The target is an AsnC family transcriptional regulator from Rhizobium.

Target sequence: MHPIFVQLQCAPGKTYEVADAVYQTELVSELYSTSGEYDLMLKVYIQEGQDIGKFINDNIANIPGIVRSLTTLTFKAF

Starting nanobody, numbered sequentially: QVQLVESGGGSVQPGESLRLSCQASGRALRDFFMAWYRQAPGKQRELVARILINGVTKYGDSAWGRFTISRDNTRNTVYLQMTSLNVEDTAVYYCNGILMDGGVIRRSGHYWGRGTQVTVSS

Folding the sequences together gives this model.
Amino acid sequence: MHPIFVQLQCAPGKTYEVADAVYQTELVSELYSTSGEYDLMLKVYIQEGQDIGKFINDNIANIPGIVRSLTTLTFKAF
Amino acid sequence: QVQLVESGGGSVQPGESLRLSCQASGRALRDFFMAWYRQAPGKQRELVARILINGVTKYGDSAWGRFTISRDNTRNTVYLQMTSLNVEDTAVYYCNGILMDGGVIRRSGHYWGRGTQVTVSS
Repeated sequence: MHPIFVQLQCAPGKTYEVADAVYQTELVSELYSTSGEYDLMLKVYIQEGQDIGKFINDNIANIPGIVRSLTTLTFKAF
Repeated sequence: QVQLVESGGGSVQPGESLRLSCQASGRALRDFFMAWYRQAPGKQRELVARILINGVTKYGDSAWGRFTISRDNTRNTVYLQMTSLNVEDTAVYYCNGILMDGGVIRRSGHYWGRGTQVTVSS
């Protein structure tokens, strides 16, 4: 299991609905409300060898209210 | 420490109504995404209704049009008004809360009540 971080920009007034929908996928270990260009930050654990692009498309990108997303891969925790 | 306690369950006849209550303690209800789930014998737990922090509601297929979730933040209580009950609504009903603490949702902020039994029989 390896963590990645996904930031979501939400449509106006939709942040709580997106947060709920994202959390209900049961794929997110932590979800943060953030400031700046993005509204939410997700900490997501992925399995070794998992297709990250397919994972995002199948589980996250389809959620109504998401305007755009940014996935940050990680290589090593310090 | 957060505690959720359900009440209002009981035995009723088909066509009757019940109102379930879930009293939260330890934290203000306004900080929670709240839900009712149910589990009938031999079946998987299923969503009945959910109410988000901003008041938006969502309903499971079996509850659509018959059940209403609401919250009273001053009483720290979530309600499930159930109408037109039928035998298939017999289940243990569980209150669920997901805490958003300081803008963060974590697995450790996920809470369940012990459940309250609803029995619909003639």

All structures and binding effects here are computed estimates, and none has been tested experimentally.

Would you expect L52Y, V56H and R107Y together to destabilise the complex? In the binder's CDR2, L52 lies against target E17 and D20, and V56 against E17. In CDR3, R107 hydrogen-bonds to the backbone of target E26 and V28.

Prediction: Yes, the complex is likely greatly destabilised. No reliable binding mode emerges. The new rings may crowd the interface, but their effects cannot be separated.

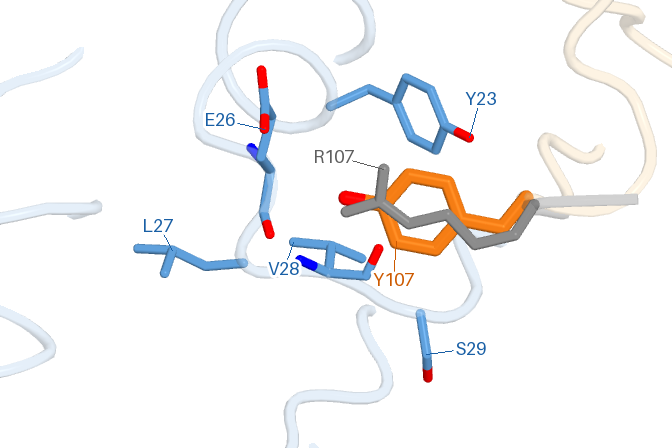
R107Y overlaid on the earlier pose near target Y23 and E26–S29, with the old side chain gray, the new one orange and target residues blue. Throughout, dashed lines are the polar contacts of just the one model drawn; the text counts only contacts that most of the models share.

Is R107L worth synthesizing for tighter binding? It replaces only the arginine that bonds to the target loop at E26 and V28.

Prediction: No, it probably binds worse, and its placement is uncertain. Leucine's side chain cannot donate hydrogen bonds, which may leave the loop's carbonyls without a partner.

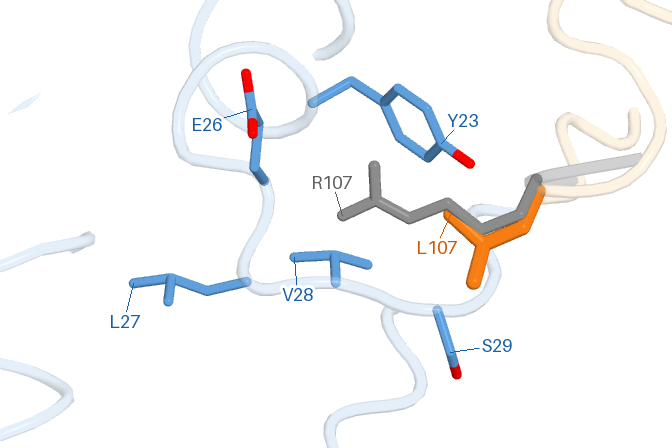
R107L beside target Y23 and E26–S29.

Good or bad for binding: F33G? The binder's F33, in CDR1, rests against Y16 and D20 on the target's helix.

Prediction: Very bad. The mutant finds no dependable pose. Removing the ring probably leaves a hollow against the helix, and glycine may also loosen the binder's backbone.

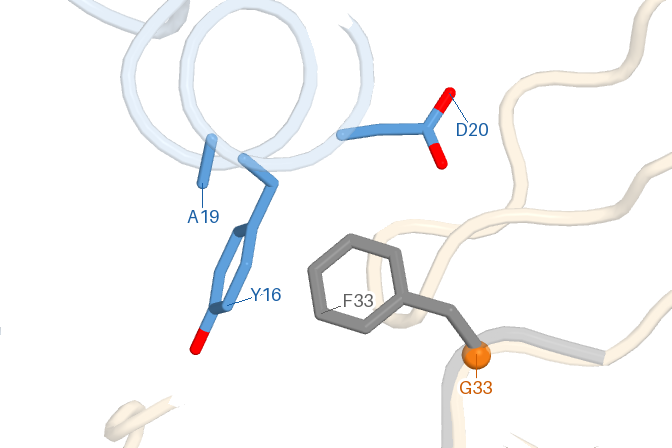
F33G overlaid on the earlier pose near target Y16, A19 and D20.

Which binds more strongly, F33L or the running best, still the starting design? The same phenylalanine facing target Y16 and D20 is replaced.

Prediction: The running best, by a wide margin. The mutant again cannot be placed reliably. Hydrophobicity alone seems insufficient, suggesting that the ring's size and flat shape matter.

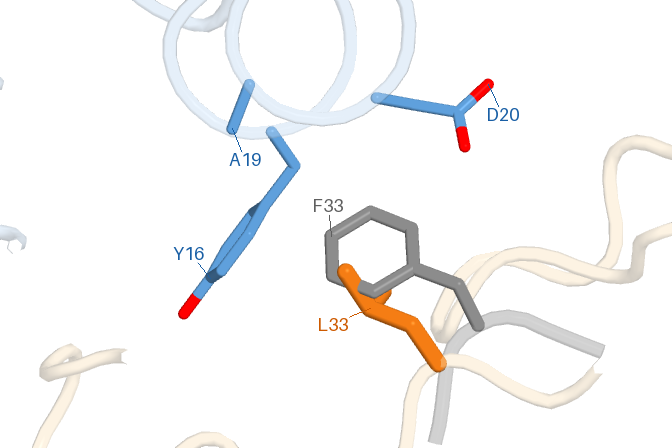
F33L beside target Y16, A19 and D20.

Should a mutant with I105M, R106V and R107S be prioritized? In CDR3, I105 touches target Y23 and L31 and pairs with L31's backbone, R106 forms a salt bridge with target E30, and R107 holds the target loop.

Prediction: No, binding falls steeply, and the pose is unresolved. Losing both arginines plausibly strips away polar anchors, though methionine may contribute too.

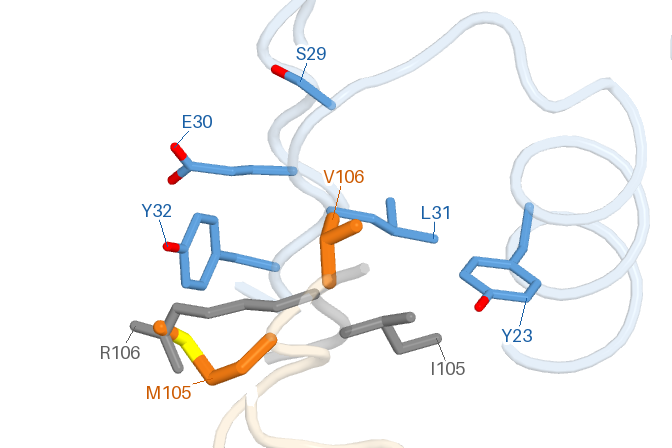
I105M and R106V beside target Y23 and S29–Y32.

Would you expect V56G, I105L and H110D to destabilise the complex? Binder V56 meets target E17, I105 sits against target Y23 and L31, and H110 in CDR3 only grazes Y23.

Prediction: No, the complex is likely stabilised, and this mutant becomes the running best. G56 has no lasting target contact, while L105 keeps isoleucine's contacts. D110 lies against target Y23 and hydrogen-bonds to it, and binder R107 gains contact with Y23 and a bond to its backbone. A better grip on this tyrosine may explain the gain, which belongs to the substitutions as a group.

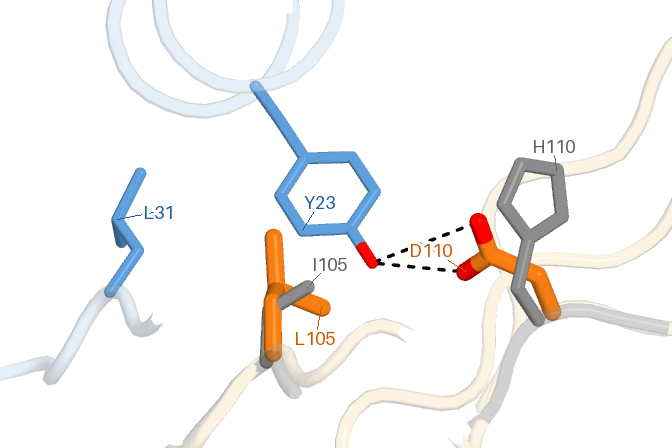
I105L and H110D beside target Y23 and L31.

Is G109N worth synthesizing for tighter binding? The binder's G109, in CDR3, makes no persistent contact with the target.

Prediction: Yes, it likely binds better, and it joins the running best. N109 makes no lasting contact either, so contacts do not explain the result. Replacing a flexible glycine might steady the loop.

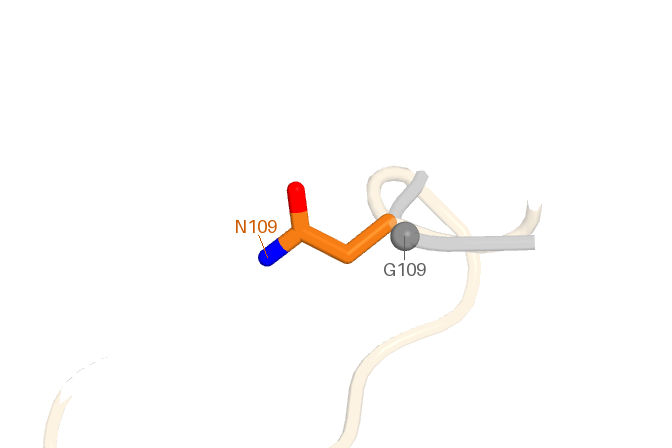
G109N, with no target residue close enough to be drawn.

Good or bad for binding: L105Y? Binder L105 nestles against target Y23 and L31 and shares a backbone hydrogen bond with L31.

Prediction: Very bad. Y105 still touches both residues, but the backbone bond disappears, as do binder R107's hydrogen bonds to target Y23 and V28. The larger ring probably pushes CDR3 out of alignment with the target strand.

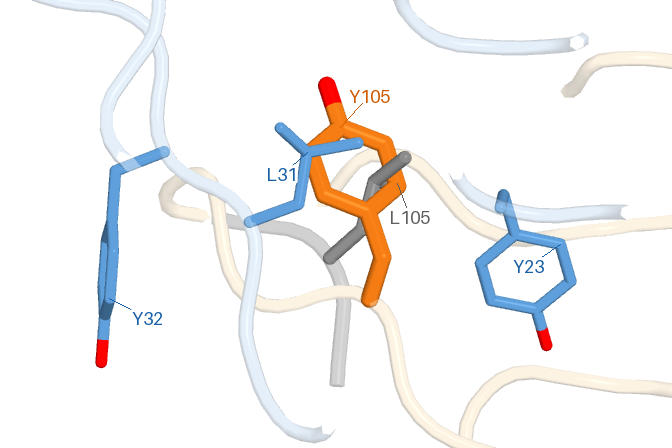
L105Y beside target Y23, L31 and Y32.

How does a mutant with I98S, G103Y and L105W rank against the running best? In CDR3, I98 touches target Y23, G103 pairs with the backbone of target S33, and L105 contacts Y23 and L31.

Prediction: The running best binds far more strongly. The mutant has no trustworthy pose. Bulky rings may disrupt the strand pairing while serine covers Y23 less well, but no single cause is isolated.

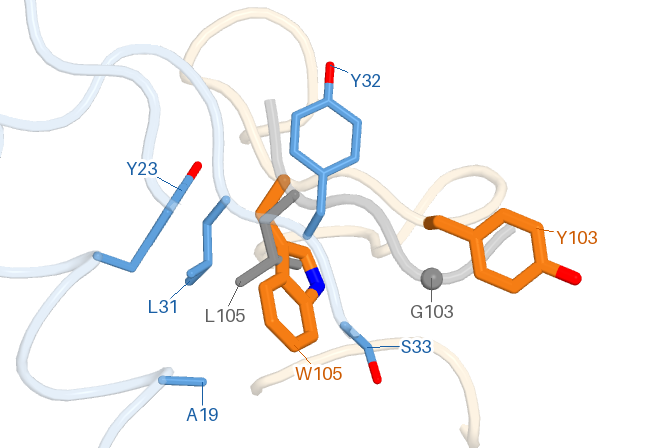
L105W and G103Y beside target A19, Y23 and L31–S33.

Should R107H be prioritized? Binder R107 now lies against target Y23 and E26, bonds to the backbones of Y23 and V28, and bonds to Y23 through its own backbone.

Prediction: No, binding falls. H107 still hydrogen-bonds to Y23 and V28, and binder D110 gains close contact with Y23, but the bond to Y23's backbone and the contact with E26 are gone. Arginine's reach and positive charge probably suit this loop better.

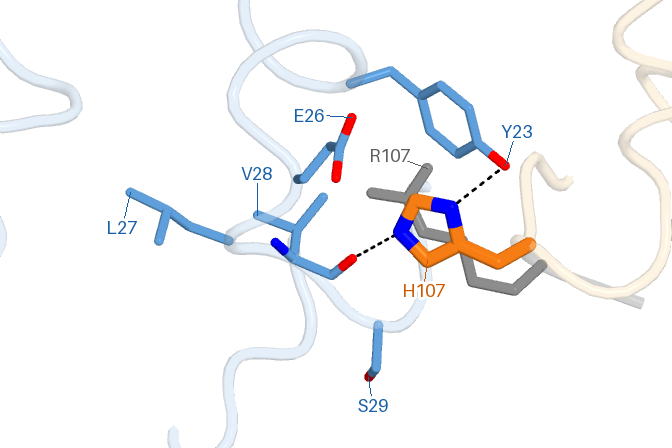
R107H beside target Y23 and E26–S29.

Would you expect I98W to destabilise the complex? The binder's I98 touches only target Y23.

Prediction: No, the complex is likely stabilised, and W98 enters the running best. Tryptophan spans target D20, Y23 and Q24, while binder R50 shifts its packing from Q24 to D20. The broad ring appears to cover helix surface that isoleucine cannot reach.

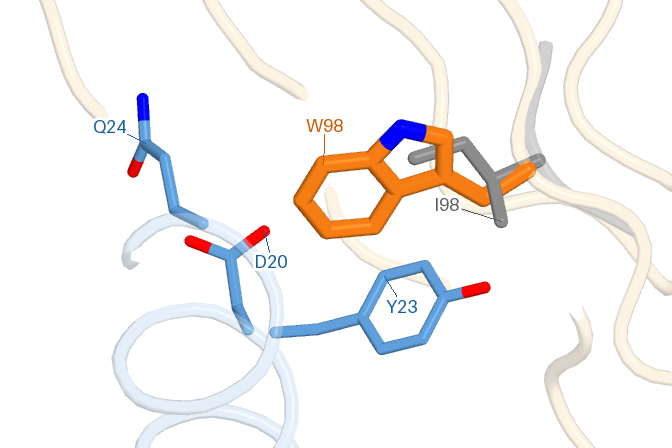
I98W beside target D20, Y23 and Q24.

Is a mutant with F33L, V104L and L105D worth synthesizing? Binder F33 meets target Y16 and D20, V104 rests on target Y32, and L105 contacts target Y23 and L31.

Prediction: No, it probably binds much worse, with no convincing pose. F33L is already unfavorable alone, and aspartate likely adds the cost of burying a charge. The effect of V104L is unknown.

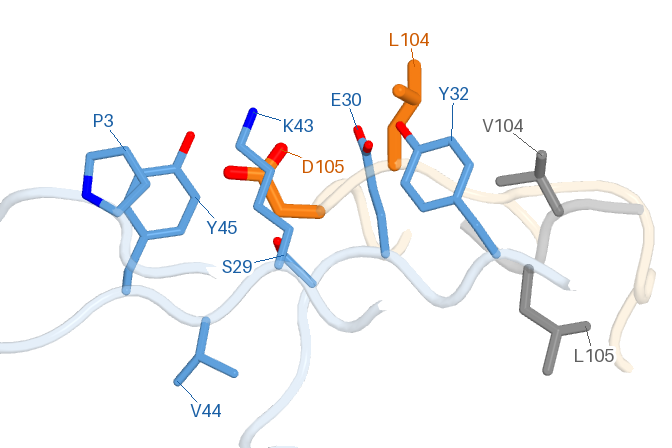
L105D and V104L overlaid on the earlier pose near target P3, S29, E30, Y32 and K43–Y45.

Good or bad for binding: L52Y, N54D and W98I together? In CDR2, L52 touches target Y16, E17 and D20, and N54 touches Y16. Binder W98 covers target D20, Y23 and Q24.

Prediction: Very bad. Y52 and D54 keep the same neighbors, but I98 reaches only Y23. Binder K58 loses its salt bridge to target D20, and R107 loses hydrogen bonds to Y23 and V28 while gaining contact with E26. Giving up tryptophan likely contributes, and D54 may be repelled by the acidic helix.

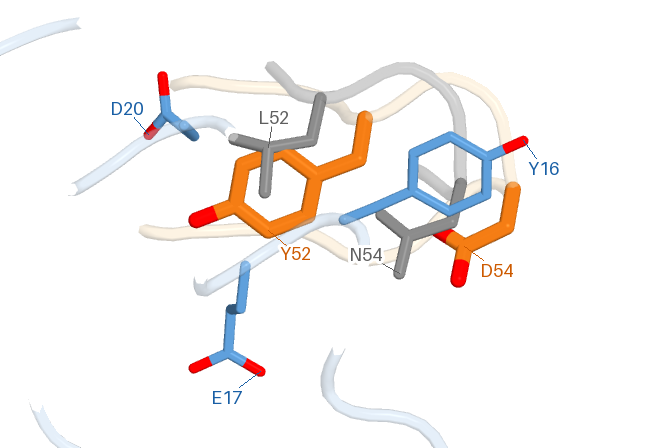
L52Y and N54D beside target Y16, E17 and D20.

How does a mutant with N54V, R106A and D110M rank against the running best? Binder N54 touches target Y16, R106 forms the salt bridge to target E30 and bonds to Y23 through its backbone, and D110 hydrogen-bonds to Y23.

Prediction: The running best is much stronger, and the mutant's position is left in doubt. Alanine and methionine cannot reproduce those polar side-chain interactions, a plausible cause, though N54V may also matter.

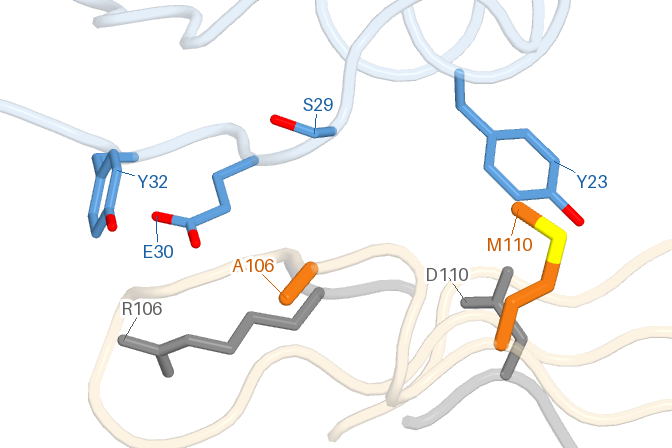
R106A and D110M beside target Y23, S29, E30 and Y32.

Should L105I be prioritized? It restores the starting residue where binder L105 touches target Y23 and L31.

Prediction: No, binding drops sharply. I105 keeps the contact and backbone bond with L31 but loses Y23, while binder R107 gains contact with target E26. Isoleucine does reach Y23 in the starting design, so its branching near the backbone may fit poorly in this altered interface in particular.

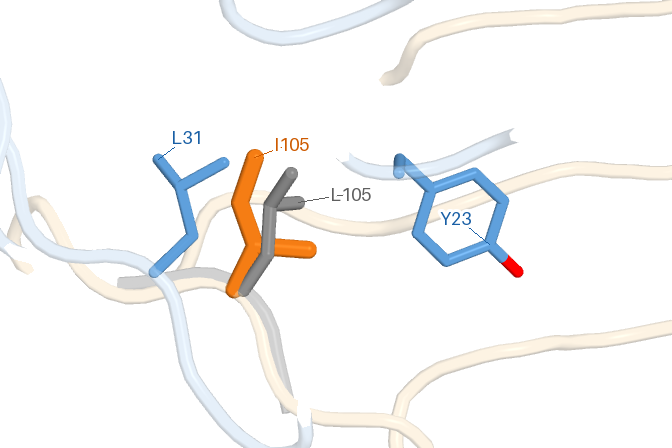
L105I beside target Y23 and L31.

Would you expect N54D, M100L and L105I to destabilise the complex? Binder N54 meets target Y16, M100 in CDR3 just brushes target L31 and S33, and L105 sits against Y23 and L31.

Prediction: Yes, it is likely severely destabilised, with no credible pose. L105I alone could account for much of this, leaving the other substitutions unresolved.

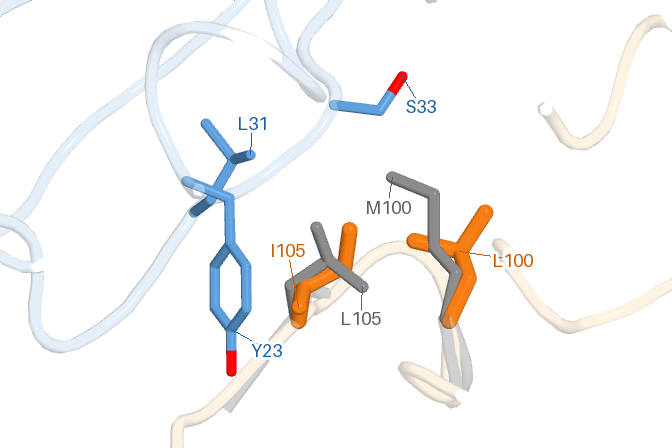
L105I and M100L beside target Y23, L31 and S33.

The best design overall carries V56G, I98W, I105L, G109N and H110D. It is predicted to bind far better than the start, with a confidently modelled interface.

Final sequence: QVQLVESGGGSVQPGESLRLSCQASGRALRDFFMAWYRQAPGKQRELVARILINGGTKYGDSAWGRFTISRDNTRNTVYLQMTSLNVEDTAVYYCNGWLMDGGVLRRSNDYWGRGTQVTVSS

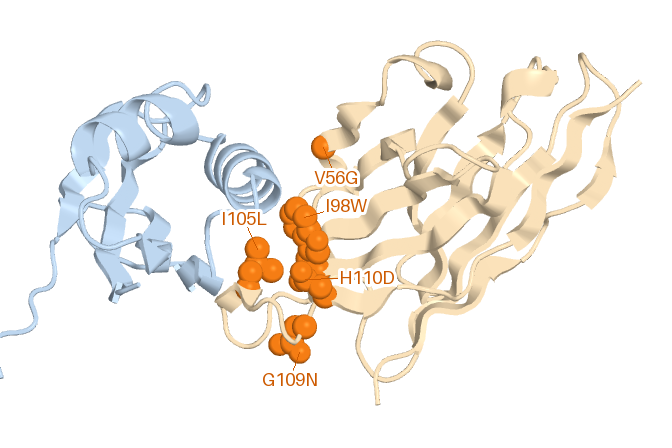
The whole final complex, with the target pale blue, the binder pale orange and side chains that differ from the start as orange spheres.

The predictions favor a binder that covers the target's Y16–Q24 helix while pairing with its strand at L31 and S33. Against the helix, they favor aromatic rings at binder positions 33 and 98, specifically phenylalanine and tryptophan. The best model also keeps L52, I53 and N54 against target Y16, and positively charged R50 and K58 paired with target D20.

Target Y23 is the hub for CDR3. The predictions favor leucine at binder position 105, fitting against Y23 and L31, and arginine at 107, bonding to the target backbone. Binder G103, V104 along target Y32, R106 paired with target E30 and D110 bonded to Y23 complete the modelled grip, although none is tested alone. Asparagine is favored over glycine at 109 despite making no steady contact.

The predictions argue against shrinking binder F33, replacing R107 with leucine or histidine, and putting an aromatic ring or isoleucine at 105 in the improved design. Combinations that remove R106 or introduce Y52, D54 or D105 also fare poorly, though the blame there cannot be assigned to one substitution.